Target, the beta subunit of an aromatic-ring-hydroxylating dioxygenase from an Acidimicrobiaceae bacterium: MTKPRWVHPTTTGDPAPLGVHQELDVFYAYEAELLDEWRLDEWLDLVDENFTYLVPAPLVTDQHPQLGYDPSALFMDETRESINENWAARLTDDNIAVSWADRPPVRTRRFLSALRVRSMDRPYTYLARLNVRVAMVRHGTQSGDMTGERFDVVRRAGDSFSIMSRFVVLLDAVVAAPRIRTIV

Starting design, a 70-residue minibinder: PTIRERVLAKIAELQDEVKRSDLAPAMREGLIKFLARQQRRAEAATGPEDEDTLRVMFTNLELVEEHVLN

The site was a stretch of target β-strands bordered by loops. The binder's second helix lay against target Leu54, Ala57, Phe75 and Asp77. Its third helix covered target Phe151, Val153 and Phe167 and reached the charged pair Arg122 and Arg155. All structures and binding outcomes here were computed, not measured. Each round tested one substitution in the incumbent, the best design up to that point.

## Round 1: Met27Phe

Met27, in the binder's second helix, rested against target Ala57. The predicted outcome for Met27Phe, compared with the starting design, was a wash. The ring reached target Pro56 and Leu74 as well as Ala57, but a wider footprint brought no evident benefit, and methionine stayed.

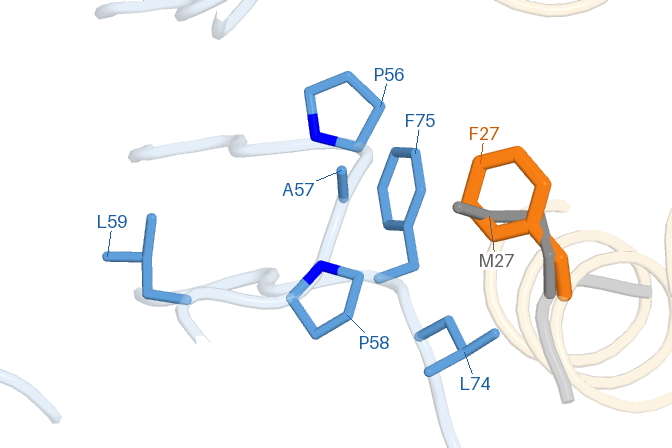
Met27Phe near target Pro56, Ala57, Leu74 and Phe75, with the old side chain gray, the new one orange and target residues blue. Each close-up shows one of several predicted models, with close polar atoms joined by dashes; the description keeps to bonds found in a majority of the models.

## Round 2: Leu63Met

Leu63, in the third helix, sat against target Phe151 and Phe167. The model predicted that Leu63Met weakened the interface, so it was discarded. Methionine touched both rings and added target Leu127, while binder Met27 lost Ala57. A flexible, unbranched chain may have fitted this aromatic patch less snugly than leucine.

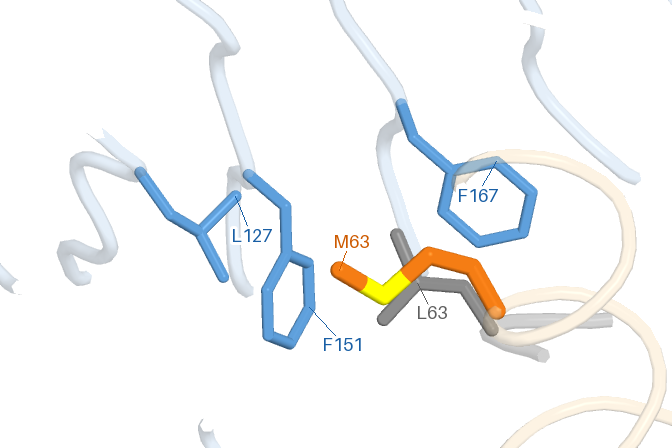
Leu63Met with target Leu127, Phe151 and Phe167.

## Round 3: Phe58Met

Phe58, in the third helix, only grazed target Trp6. Relative to the incumbent, Phe58Met was expected to bind about equally well, and it was not adopted. Methionine found no lasting contact, suggesting that the ring had contributed little. Binder Met27 again lost Ala57, so that loss alone probably did not explain round 2.

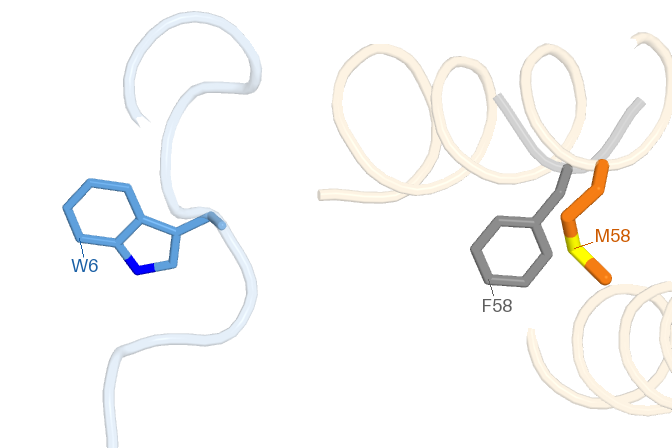
Phe58Met beside target Trp6.

## Round 4: Glu66Gln

Glu66, late in the third helix, hydrogen-bonded to target His8. The computed result for Glu66Gln was a draw, leaving the incumbent in place. Glutamine kept the hydrogen bond and also leaned on the histidine, so the negative charge appeared dispensable.

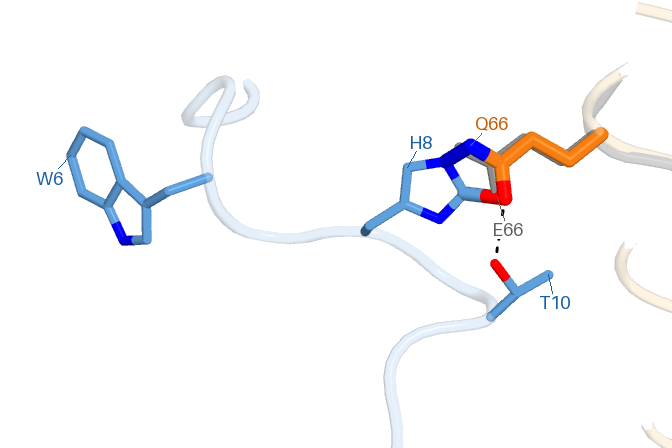
Glu66Gln with target Trp6, His8 and Thr10.

## Round 5: Asp52Tyr

Asp52, early in the third helix, formed salt bridges with target Arg122 and Arg155. In the model, Asp52Tyr weakened the interface and was rejected. Tyrosine lay against Arg122, but both bridges vanished, along with binder Met27's contact with Ala57. A neutral ring was probably poor compensation for a carboxylate serving two positive charges.

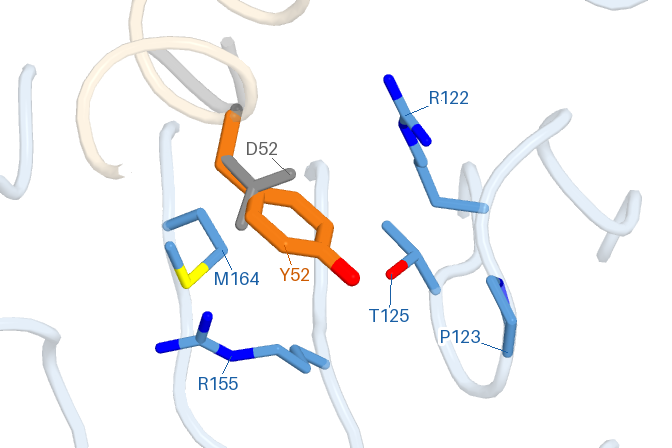
Asp52Tyr near target Arg122, Arg155 and Met164.

## Round 6: Phe34Asp

Phe34, in the second helix, lay across target Leu54, Phe75 and Asp77. Phe34Asp was predicted to make a far poorer binder than the incumbent and was dropped. The model could not place the variant reliably, so its contacts were unknown. Plausibly, the change both removed hydrophobic packing and set a negative charge beside Asp77.

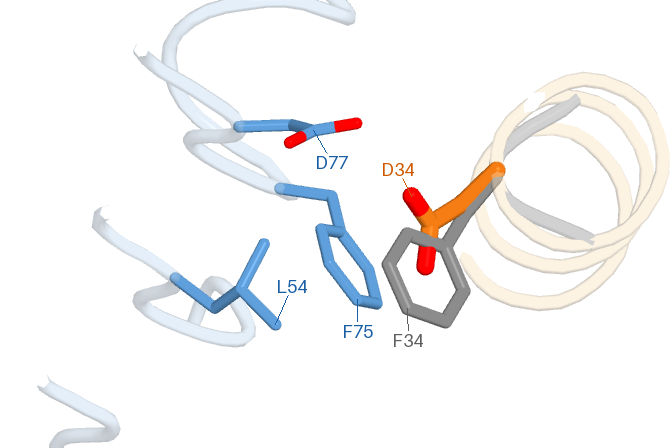
Phe34Asp, overlaid on the earlier design's pose, with target Leu54, Phe75 and Asp77.

## Round 7: Arg55Tyr

Arg55, in the third helix, pressed against target Arg122, bringing two positive charges together. The predicted outcome for Arg55Tyr was a gain, and this variant became the incumbent. Tyrosine still lay against Arg122, although binder Arg37 stopped packing against target Asp77. The likely benefit was relief from repulsion while keeping a broad surface, since aromatic rings pair well with arginine's flat, charged end.

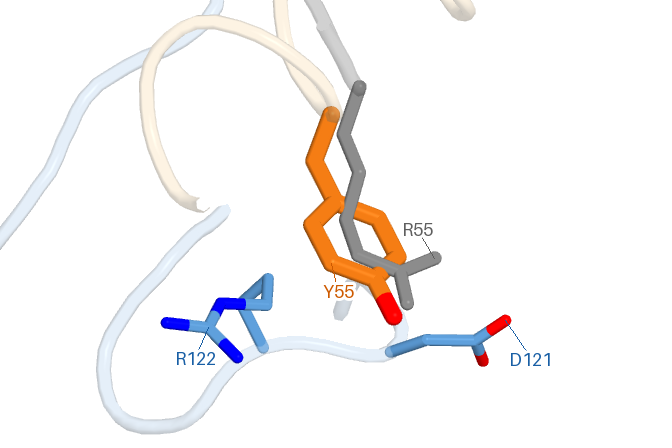
Arg55Tyr beside target Asp121 and Arg122.

## Round 8: Thr59Val

Thr59, midway along the third helix, touched target Val153. The model left the interface about as strong with Thr59Val, and threonine was retained. Valine, similar in shape, kept the contact, while the binder shifted and its Arg41 formed a salt bridge with target Asp77. Exchanging a hydroxyl for a methyl seemed to matter little overall.

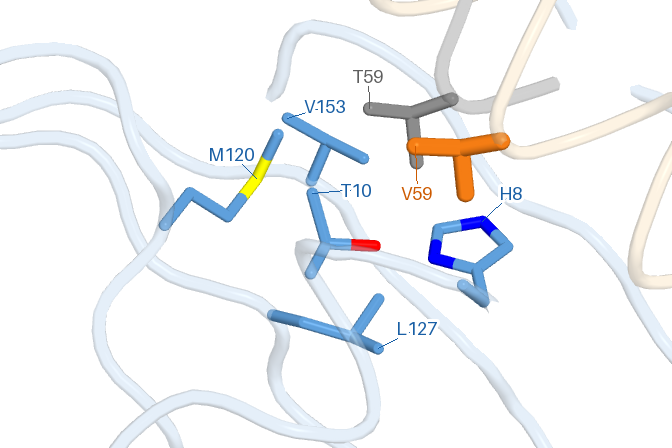
Thr59Val near target Met120, Leu127 and Val153.

## Round 9: Val56Ala

Val56, a turn earlier in that helix, also touched target Val153. Relative to the incumbent, Val56Ala made a better predicted binder, and it was carried forward alongside Tyr55. Alanine still met Val153, but the binder moved: its Arg41 hydrogen-bonded to the backbone of target Asn50, and its Thr53 bonded to the same residue. The smaller side chain, which also favors helices, may have let the binder settle into a better fit.

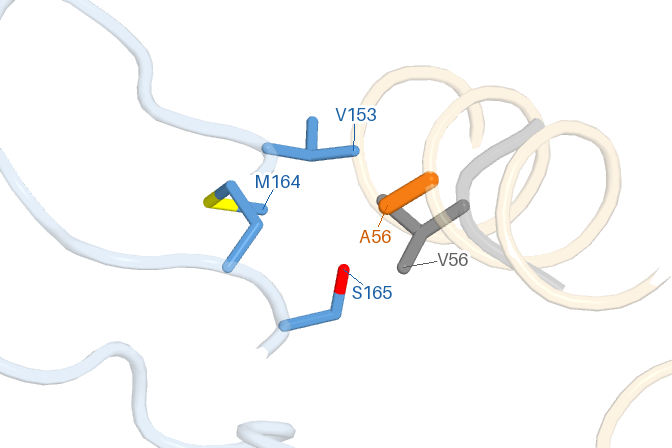
Val56Ala with target Val153, Met164 and Ser165.

## Round 10: Tyr55Asn

The binder's Tyr55 lay against target Arg122. The computed outcome for Tyr55Asn was a large loss, so tyrosine stayed. No dependable binding arrangement emerged. Asparagine is also neutral, so removing the original positive charge was apparently not enough. The position seemed to need the reach and packing surface that arginine and tyrosine both offered.

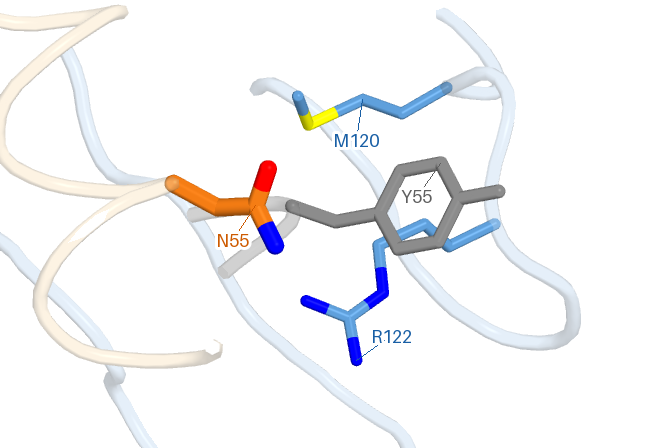
Tyr55Asn near target Met120 and Arg122.

## Round 11: Glu66Arg

By now, binder Glu66 merely brushed target Trp6. The model predicted that Glu66Arg left the interface's strength essentially unchanged, and it was not kept. Arginine hydrogen-bonded to the backbone of target Arg5. With acidic, neutral and basic residues faring alike, this position looked permissive.

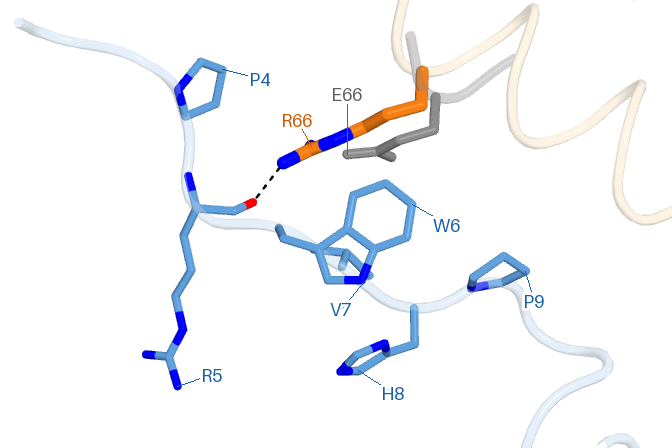
Glu66Arg near target Arg5, Trp6 and His8.

## Round 12: Arg41His

Arg41, in the second helix, hydrogen-bonded to the backbone of target Asn50. Arg41His was expected to give an equivalent binder, so the incumbent stood. Histidine rested against Asn50 instead, as did binder Thr53. Either this packing made up for the lost bond, or the bond had been worth little.

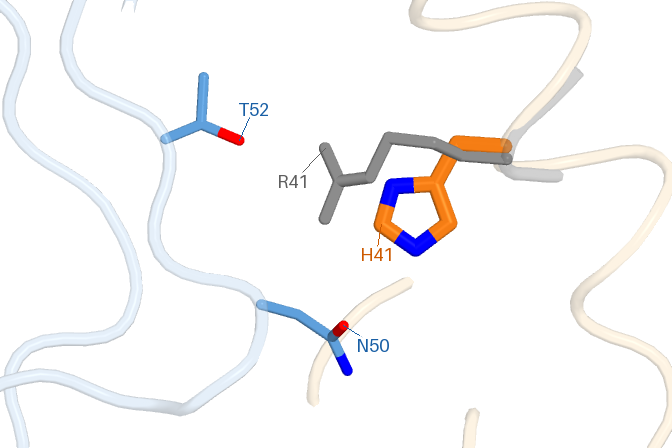
Arg41His with target Asn50 and Thr52.

## Round 13: Leu63Met

Binder Leu63 still sat against target Phe151 and Phe167, now in a design carrying Tyr55 and Ala56. The predicted outcome for Leu63Met was again a loss, and leucine remained. Methionine touched the same two rings, so the contacts did not explain the difference. The repeat result supported a preference for leucine's shape.

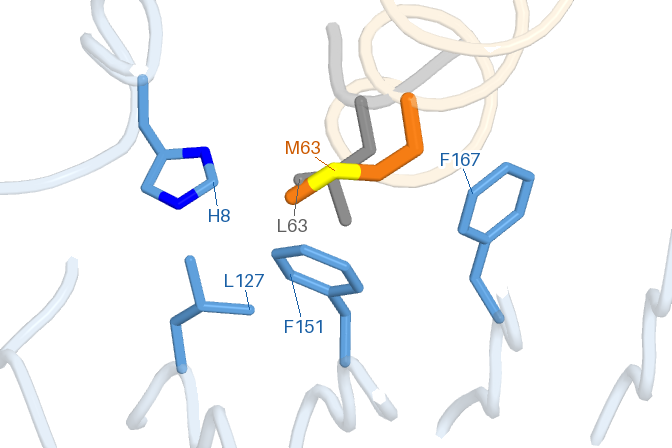
Leu63Met with target His8, Leu127, Phe151 and Phe167.

## Round 14: Phe34Ile

Binder Phe34 still spanned target Leu54, Phe75 and Asp77. According to the model, Phe34Ile weakened the interface, and it was set aside. Isoleucine kept Phe75 and Asp77 but missed Leu54. Elsewhere, binder Met27 lost target Pro56, while binder Thr53 packed against target Asn50. Hydrophobicity evidently softened the penalty seen with aspartate, but covering the whole patch seemed to require the larger ring.

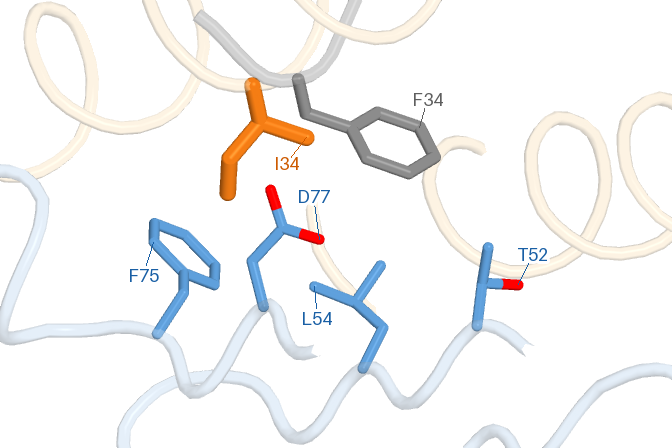
Phe34Ile with target Leu54, Phe75 and Asp77.

## Round 15: Gly30Phe

Gly30, in the second helix, scarcely reached target Phe75. Relative to the incumbent, Gly30Phe gave a comparable predicted binder and was not adopted. The ring met target Leu54, Pro56, Phe75 and Asp77, and the binder shifted. Its Ala26 gained target Pro71, and its Asn60 hydrogen-bonded to target Ser165. However, binder Leu31, Phe34 and Arg41 lost their links to target Phe75, Asp77 and Asn50, respectively. The new contacts apparently only replaced old ones.

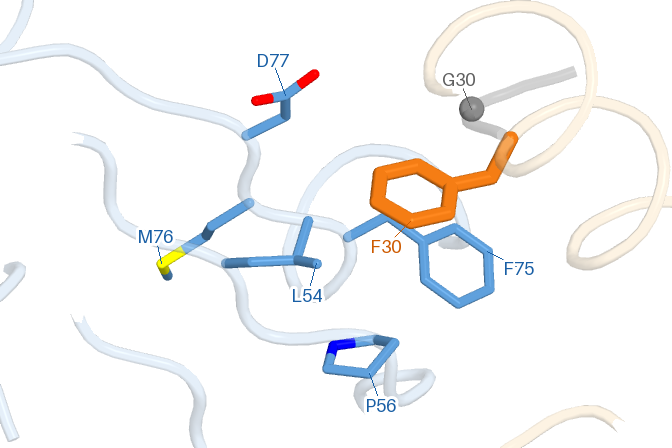
Gly30Phe with target Leu54, Pro56, Phe75 and Asp77.

## Round 16: Leu63Trp

Binder Leu63 remained against target Phe151 and Phe167. The computed outcome for Leu63Trp was a severe loss, and it was rejected. The model found no trustworthy placement for this variant. Tryptophan was probably too bulky, consistent with the methionine results in suggesting that fit mattered here beyond hydrophobicity.

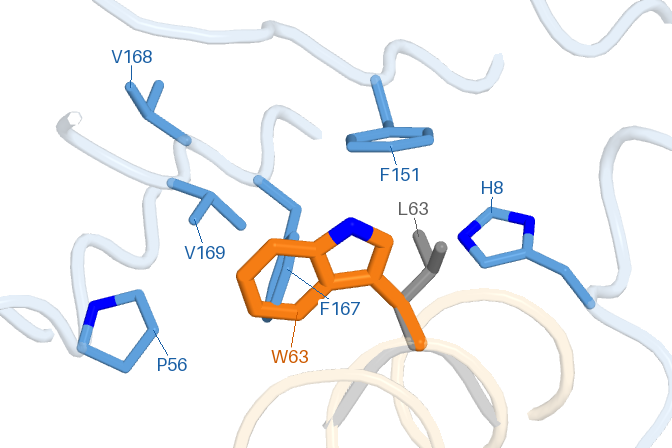
Leu63Trp, overlaid on the earlier design's pose, near target Phe151, Phe167 and Val169.

## The final design

The best design overall came from round 9 and carried Arg55Tyr and Val56Ala: PTIRERVLAKIAELQDEVKRSDLAPAMREGLIKFLARQQRRAEAATGPEDEDTLYAMFTNLELVEEHVLN

It was predicted to bind far better than the starting design, with a confidently modelled interface.

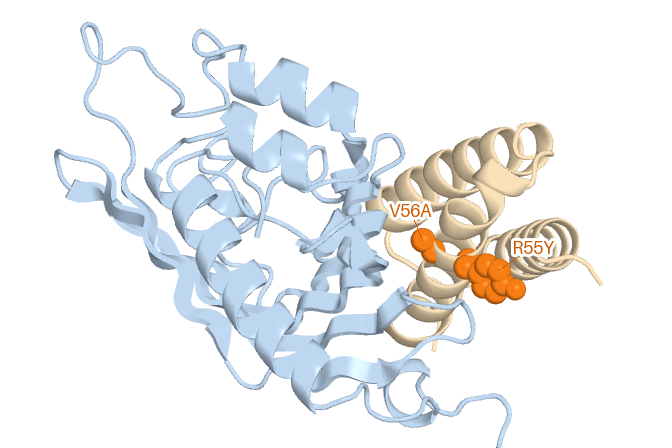
The final complex, with the target pale blue, the binder pale orange and the side chains that differ from the start as orange spheres.

## What this target wants

The predictions favored two well-fitted hydrophobic anchors on the binder: an aromatic ring at position 34, across target Leu54, Phe75 and Asp77, and leucine at 63, against target Phe151 and Phe167. Around the target's arginines, they favored an acid at 52 to bridge Arg122 and Arg155, and tyrosine at 55 to lie against Arg122. At 56, facing target Val153, small alanine was preferred to valine.

Binder positions 27, 30, 41, 58, 59 and 66 tolerated the substitutions tried, and extra contacts there brought no predicted gain. The changes to avoid, by these predictions, were an acid or a smaller aliphatic residue at 34, a flexible or oversized residue at 63, trading the acid at 52 for a ring, and a positive charge or a short polar side chain at 55.